The target is a Nudix hydrolase domain-containing protein from Pseudomonadota.

Target sequence: MQLSCGTLIINAAGQLLLCHVTGTANWDIPKGLRDPGETPLQAARRELREEAGLELDAALFRDLGEFDYRRDKRLHLFHVAAGDGLCQLDRLHCSSFFPHHRTGEATPECDGFRWASREDVRTLCWPRMAQRLLSLDW

Starting minibinder sequence: SWLAEDLKDVQARAAAEGIEMNVNPNLLRYLTGEVTEEVLEFLLFAGEDEAYSELISSLREAASMVEDPEVSRELNGLADLVERIFFER

Structure prediction before any mutation:
Amino acid sequence: MQLSCGTLIINAAGQLLLCHVTGTANWDIPKGLRDPGETPLQAARRELREEAGLELDAALFRDLGEFDYRRDKRLHLFHVAAGDGLCQLDRLHCSSFFPHHRTGEATPECDGFRWASREDVRTLCWPRMAQRLLSLDW
Amino acid sequence: SWLAEDLKDVQARAAAEGIEMNVNPNLLRYLTGEVTEEVLEFLLFAGEDEAYSELISSLREAASMVEDPEVSRELNGLADLVERIFFER
């Protein structure tokens, strides 16, 4: 059983930060598998830094709990309220790369960022992730 | 969205060697951005995990059967990509 740790960053308009999953039509919250020895919060903060370039104080993270997600994977989610200037889209970047399946070129895991309404989440995220996100109050 | 385009390309190239890949039609529609009620119901009820696991298995099986080493490498590369996106995040 694996644990994926992620962060719901919510702006003042009640919109959720999503990262475009490179190569796909889908968007996701910044998240990833917990490394050995990490707490869920440590993993969520590391993934936020790696996938969105955000280094946020641990005190900003509110623990939302742990949830079923996929057959061999659970989710541990946190909430962050994004104040003015905290998460400006044009300053976000992904520093996590993988080799492109055809060319071997270093390819970022995420190559775009947006604010998304609850309606947007239904069509932008994978079905299981959308179901989870819409079940939460944000 | 180059994942879906590249998947269709390698599927066609394997077929040119007589290797038929069974890719779930609803999964392929979803990957191309066709988010209809039918496609969503399939993924939620039939299980996204099973659909993606079957895709990975089909890609790897085809990679072991094709003669063109470039096609074989691309099939395995796509299987690695799908595994990373859906199971390693």

All structures and binding effects here are computed predictions, not measurements.

## Variant 1

Problem: With the starting binder as the baseline, is the predicted effect of the swaps W2S/R84K/F87K on affinity positive, negative, or null?

Solution: Null, so the baseline stays. In binder helix 1, W2 lies against target T22, G23, H100 and H101, while serine only grazes G23. In helix 5, K84 keeps the contact with target F98 and adds a salt bridge to E109, which may offset that loss. K87 retains the backbone hydrogen bond to target K73.

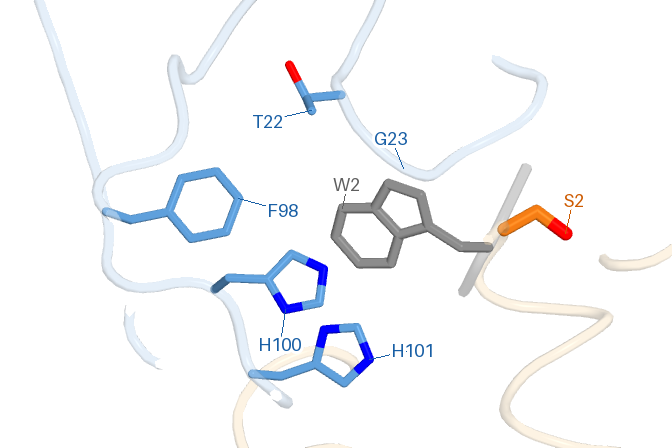
W2S near target G23, H100 and H101, with the old side chain gray, the new one orange and target residues blue. Throughout, dashed lines are the polar contacts of just the one model drawn; the description keeps to bonds found in a majority of the models.

## Variant 2

Problem: Compared with the baseline, is W2M/E74D/I85V predicted to bind better?

Solution: Yes, binding improves, and this becomes the baseline. In helix 5, the smaller V85 touches target T24 as well as V21 and W126. Yet M2 loses most of the tryptophan's contacts, and D74 loses the salt bridge to target R102. Elsewhere, binder L44 reaches target Q131 and binder F86 reaches target R70. The contacts don't clearly explain the gain.

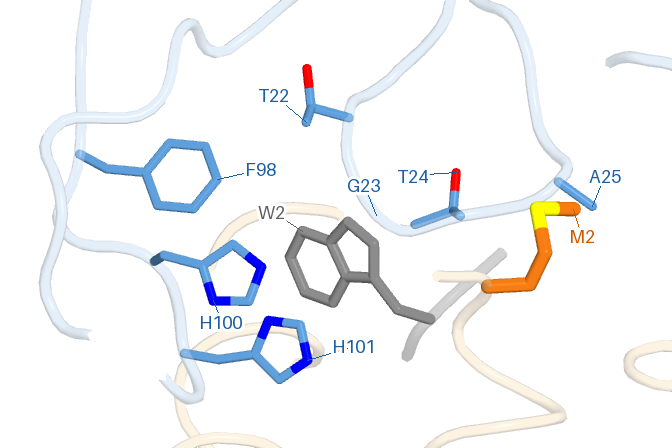
W2M beside target T22, G23, H100 and H101.

## Variant 3

Problem: Does L44E/D49Y/V85Y improve or worsen predicted binding?

Solution: It worsens it sharply. In helix 4, Y49 rests against target R70 and R71 but lacks the aspartate's salt bridge, and binder E48 loses its bridge to R70 too. In helix 3, E44 trades contact with target Q131 for a bridge to R122, while Y85 spreads onto target T22 and F98. These additions apparently cannot replace the charge pairing at R70.

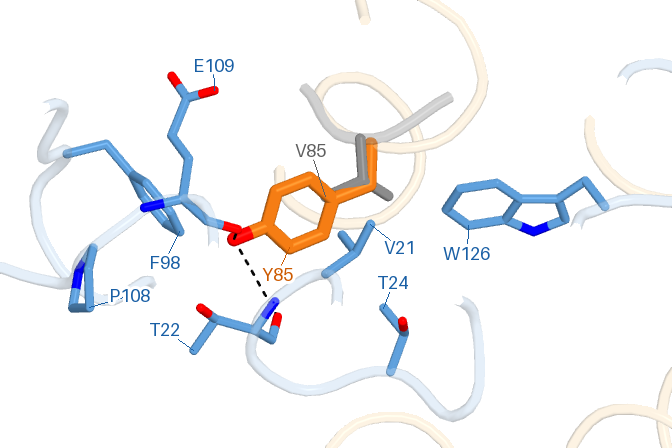
V85Y among target V21, T22, T24, F98 and W126.

## Variant 4

Problem: Is the predicted effect of V35A/E67S/L81F positive, negative, or null?

Solution: Positive, and all three swaps join the baseline. Binder loop positions 35 and 67 make no lasting target contact before or after. In helix 5, L81 touches only target F98, whereas F81 also covers G23, T24 and H101. A broad aromatic ring plausibly fills this patch better, though the swap is not tested alone.

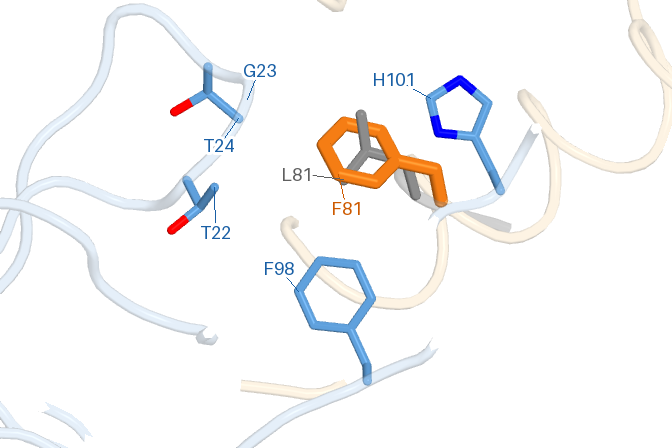
L81F near target G23, T24, F98 and H101.

## Variant 5

Problem: Is L28M/S53D/E88L predicted to bind better than the baseline?

Solution: No, binding is on a par, and the baseline stays. Binder position 28 remains off the interface, and position 88 only brushes target L33 and K73 with either side chain. D53 in helix 4 adds a salt bridge to target R71 without any net benefit.

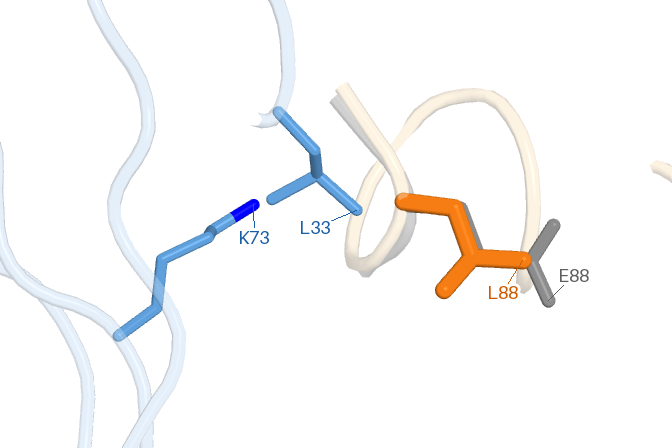
E88L beside target L33 and K73.

## Variant 6

Problem: Does L3A/D49K/G77D help or hurt predicted binding?

Solution: It hurts badly, and the binder shifts position. K49 puts a positive charge where aspartate paired with target R70, and binder E48 also loses its bridge to that arginine. Charge reversal is a likely cause. A3 keeps its backbone hydrogen bond to target G23, and D77 gains a firmer contact with target H101.

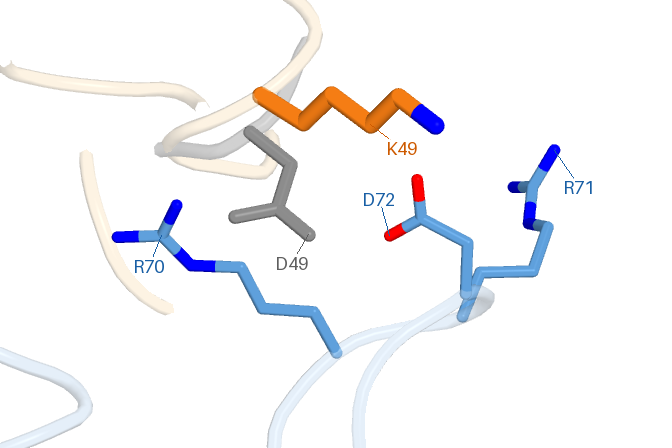
D49K near target R70, R71 and D72.

## Variant 7

Problem: Is the expected effect of D6L/L43E/E50Q on affinity positive, negative, or null?

Solution: Strongly negative. In helix 1, L6 touches target H101 but cannot reproduce the aspartate's hydrogen bond to it or its salt bridge to R102. E43 abandons target P127, a nonpolar ring better suited to leucine. Neutral Q50 loses the bridge to target R71. Any of these could contribute.

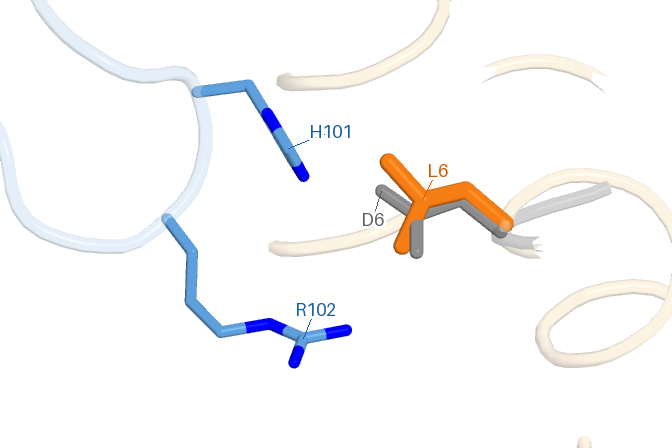
D6L beside target H101 and R102.

## Variant 8

Problem: Is L43F/R84N/F87Y predicted to improve on the baseline?

Solution: No, binding declines. F43 still meets target P127, and Y87 keeps the backbone bond to target K73. The clearest change is N84, which no longer touches target F98. Asparagine may be too short to lie against that ring as arginine and lysine do.

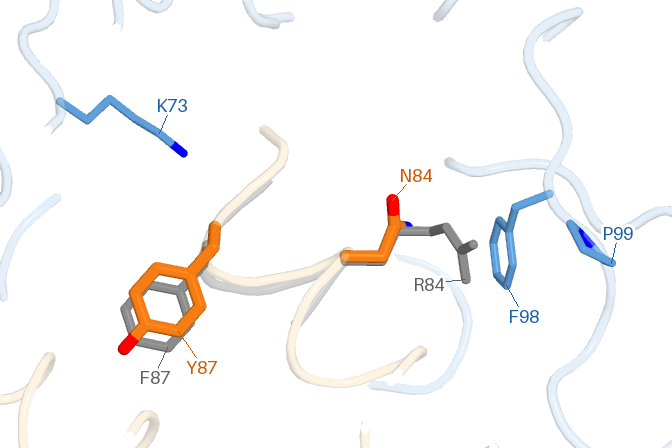
F87Y and R84N with target K73, F98 and P99.

## Variant 9

Problem: Does D6W/L44W/L78Y improve or worsen modelled binding?

Solution: It worsens it. W6 touches target H101 but gives up the aspartate's polar bonds to H101 and R102. W44 leaves target P127 and R128 for A130, keeping Q131, and Y78 in helix 5 loses target H101. The larger rings seem to fit less well than the side chains they replace.

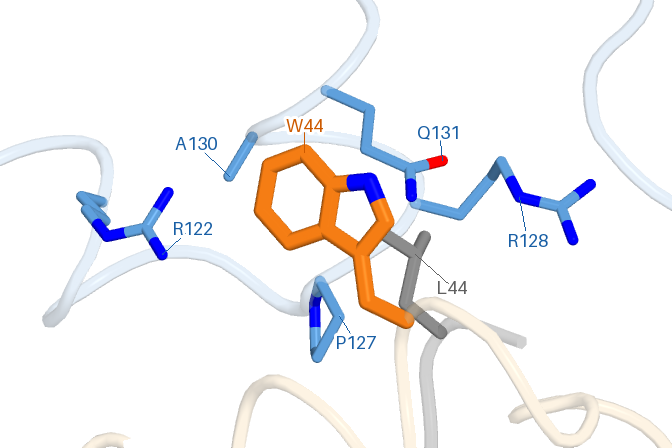
L44W near target P127, R128, A130 and Q131.

## Variant 10

Problem: Is the predicted effect of L78D/F81Y/F86L positive, negative, or null?

Solution: Negative. D78 exchanges contact with target H101 for a salt bridge to R102, while binder D6 loses its own bridge there. Y81 hydrogen bonds to the backbone of target T22 but lets go of T24. L86 loses both target R70 and W126, suggesting that this helix 5 position needs phenylalanine's reach.

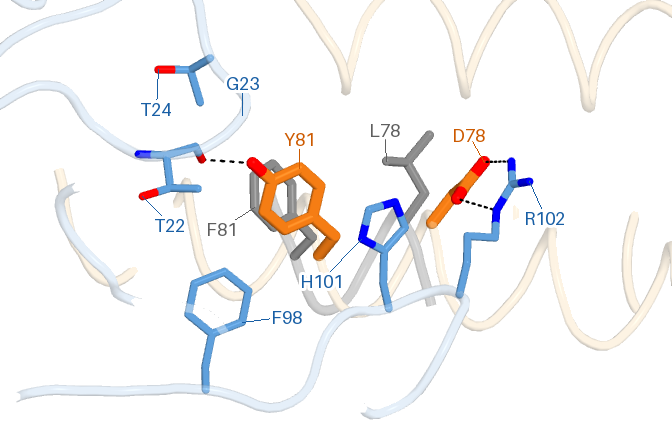
F81Y and L78D near target T22, T24, F98, H101 and R102.

## Variant 11

Problem: Is S1N/D9N/R84K expected to bind better than the baseline?

Solution: No, it is about level, and the baseline stays. N1 sits against target T24 and A25 as serine does. N9 drops a salt bridge to target R102, while K84 keeps target F98 and again bridges to E109. Either these changes cancel or neither matters much.

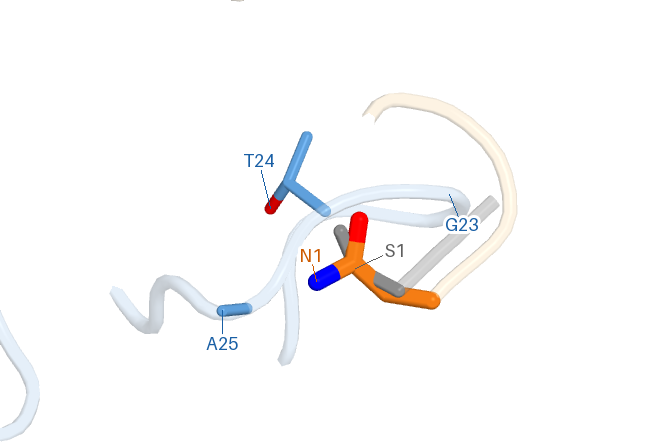
S1N beside target G23, T24 and A25.

## Variant 12

Problem: Does D9N/L78E/R89S raise or lower predicted affinity?

Solution: It lowers it. The binder's terminal R89 touches target V21 and forms salt bridges with D28, E51 and E109. Serine keeps only the backbone bonds to target K31 and K73. E78 nearly loses target H101, and N9 again loses R102. Since D9N is tolerated in variant 11, suspicion falls on the other two swaps.

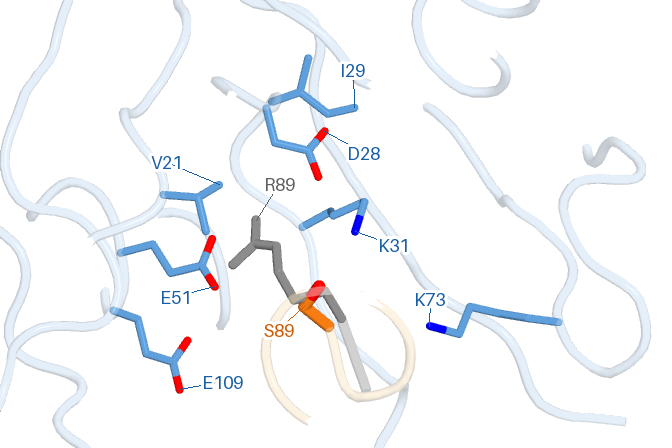
R89S among target V21, D28, K31, E51, K73 and E109.

## Variant 13

Problem: Is the computed effect of L44P/D74E/R84I on affinity positive, negative, or null?

Solution: Negative. P44 loses target P127, R128 and Q131, and proline may also distort helix 3. In this baseline D74 bridges to target R102, a contact E74 lacks here, although glutamate makes it in the starting design. I84 still touches target F98.

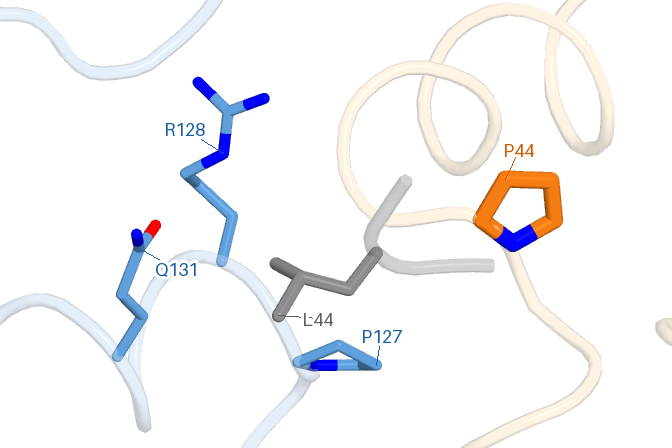
L44P near target P127, R128 and Q131.

## Variant 14

Problem: Is D74W/F81I/R89K predicted to outperform the baseline?

Solution: No, binding falls steeply. W74 touches target R102 but cannot pair with its charge, and I81 keeps only target H101 from phenylalanine's patch. K89 bridges to target E51 but misses D28 and E109. Arginine's broad charged tip probably serves this acidic cluster better than lysine's single amine.

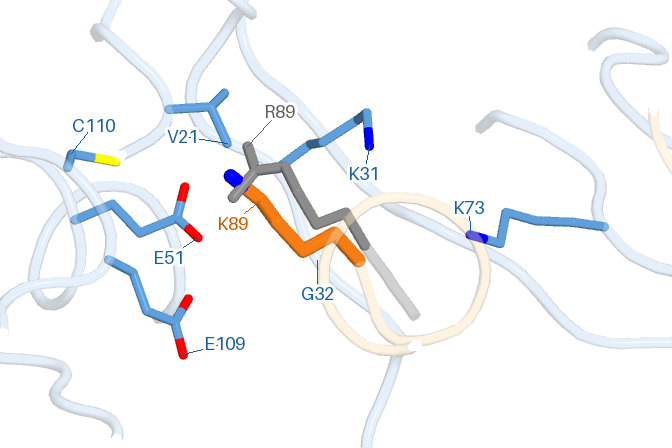
R89K near target V21, K31, E51, K73 and E109.

## Variant 15

Problem: Does M2W/V85I/F86W improve or worsen predicted binding?

Solution: It worsens it. W2 adds target T22 and T107, and W86 retains target R70 and W126. However, I85 loses target V21. Binder E48, Y52 and F81 also lose their links to target R70, W126 and T24, respectively. The extra bulk may unsettle neighboring contacts.

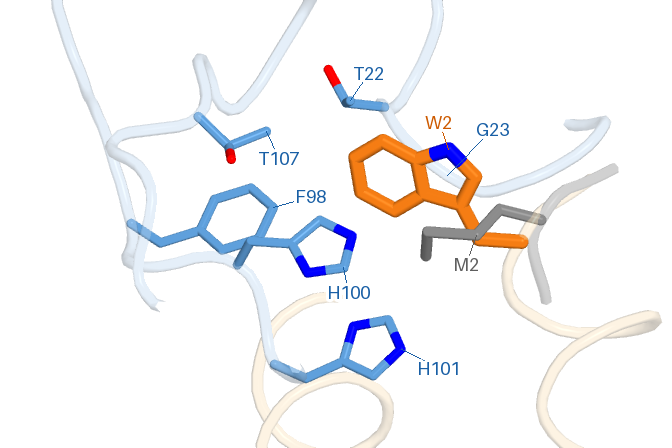
M2W beside target T22, G23, H100, H101 and T107.

## Variant 16

Problem: Is the predicted effect of R13A/E48N/L78A positive, negative, or null?

Solution: Strongly negative. A13 removes a positive charge near target R102, which should be welcome. But the shorter, neutral N48 loses glutamate's salt bridge to target R70, its contact with P127 and its hydrogen bond to the R128 backbone. A78 scarcely reaches target H101, and binder Y52 comes off target W126. Those losses likely dominate.

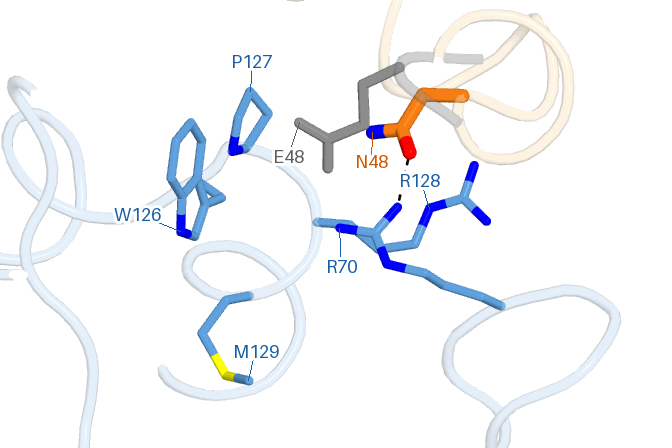
E48N near target R70, W126, P127 and R128.

## Variant 17

Problem: Against the baseline, is L3A/E50R/Y52W predicted to bind better?

Solution: No, binding is far weaker. R50 replaces the bridge to target R71 with a charge that would repel it. Also in helix 4, W52 loses tyrosine's hydrogen bond and close contact with target W126. A3 keeps its backbone bond to target G23, but having appeared in both this variant and variant 6, it cannot be assumed harmless.

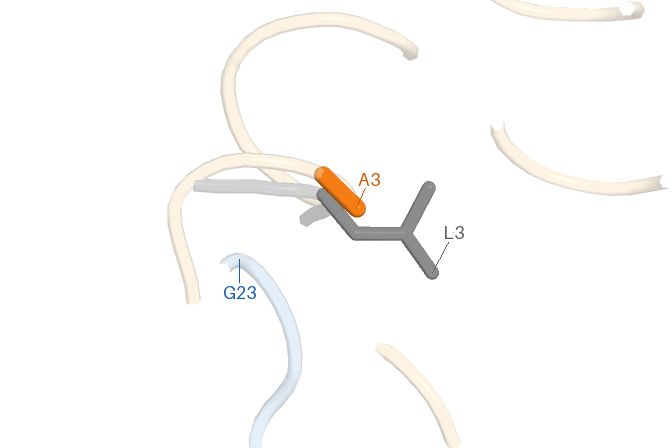
L3A beside target G23.

## Variant 18

Problem: Does L3N/Y30D/V85A help or hurt expected binding?

Solution: It hurts greatly. In helix 2, Y30 hydrogen bonds to target N26 and rests on W126 and P127, and the small, charged aspartate does neither. N3 loses the backbone bond to target G23, and binder S1 also detaches. A85 only skims target V21 and T24, probably being too small to fill the space.

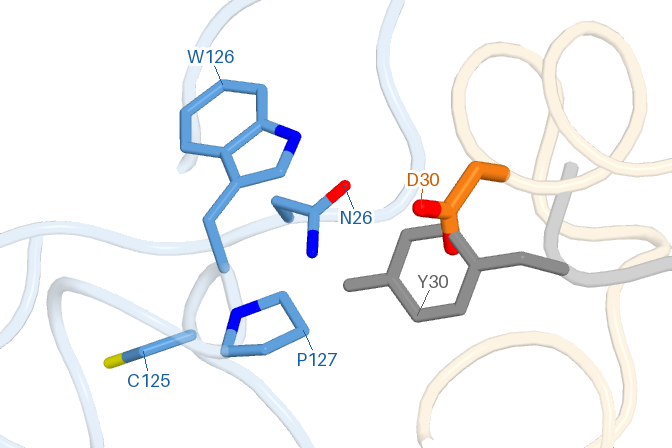
Y30D near target N26, W126 and P127.

## Variant 19

Problem: Is the predicted effect of D49E/Y52A/R89P on affinity positive, negative, or null?

Solution: Strongly negative. E49 still touches target R70 but loses the salt bridge and the hydrogen bond to the R71 backbone, hinting that length matters as well as charge. A52 loses target W126, and P89 loses all of the arginine's contacts. The damage cannot be assigned to one swap.

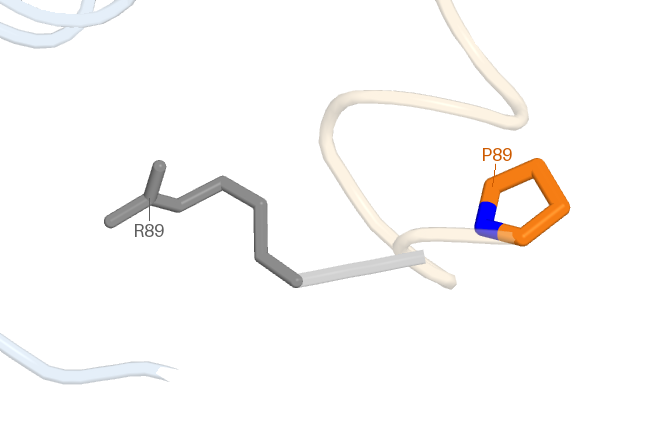
R89P, with the old binder laid onto the new pose and no target residue near enough to draw.

## What this target wants

The best design is variant 4, carrying W2M/V35A/E67S/E74D/L81F/I85V. It is predicted to bind better than the start, with a confidently modelled interface.

Final sequence: SMLAEDLKDVQARAAAEGIEMNVNPNLLRYLTGEATEEVLEFLLFAGEDEAYSELISSLREAASMVSDPEVSRDLNGLADFVERVFFER

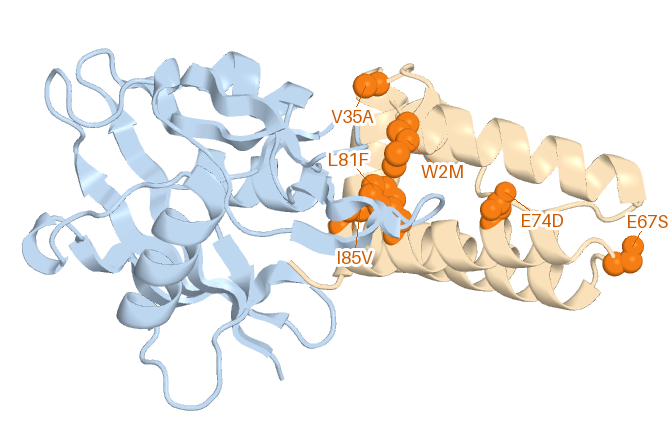
The final complex, with the target pale blue, the binder pale orange and changed side chains as orange spheres.

Because the swaps come in groups, preferences at single positions are inferences. The predictions favor acidic side chains facing the target's arginines: binder E48, D49 and E50 at target R70 and R71, and binder D6 and D74 at target R102. They also favor arginine at binder position 89, facing target D28, E51 and E109.

For packing, they favor binder Y30, Y52 and F86 around target W126, and leucines at 43 and 44 against target P127. Binder F81 and a compact V85 suit the surface formed by target V21, G23, T24, F98 and H101, with binder M2 and L78 alongside at H101. Binder L3, whose backbone bonds to target G23, is best kept. Binder positions 1, 9, 28, 53, 87 and 88 look more forgiving, and 84 accepts lysine.

The predictions argue against neutralizing or reversing the charges on binder helix 4, replacing R89, or trimming the aromatic side chains. They also discourage enlarging side chains that already fit, since several variants gain contacts this way and still have weaker predicted binding.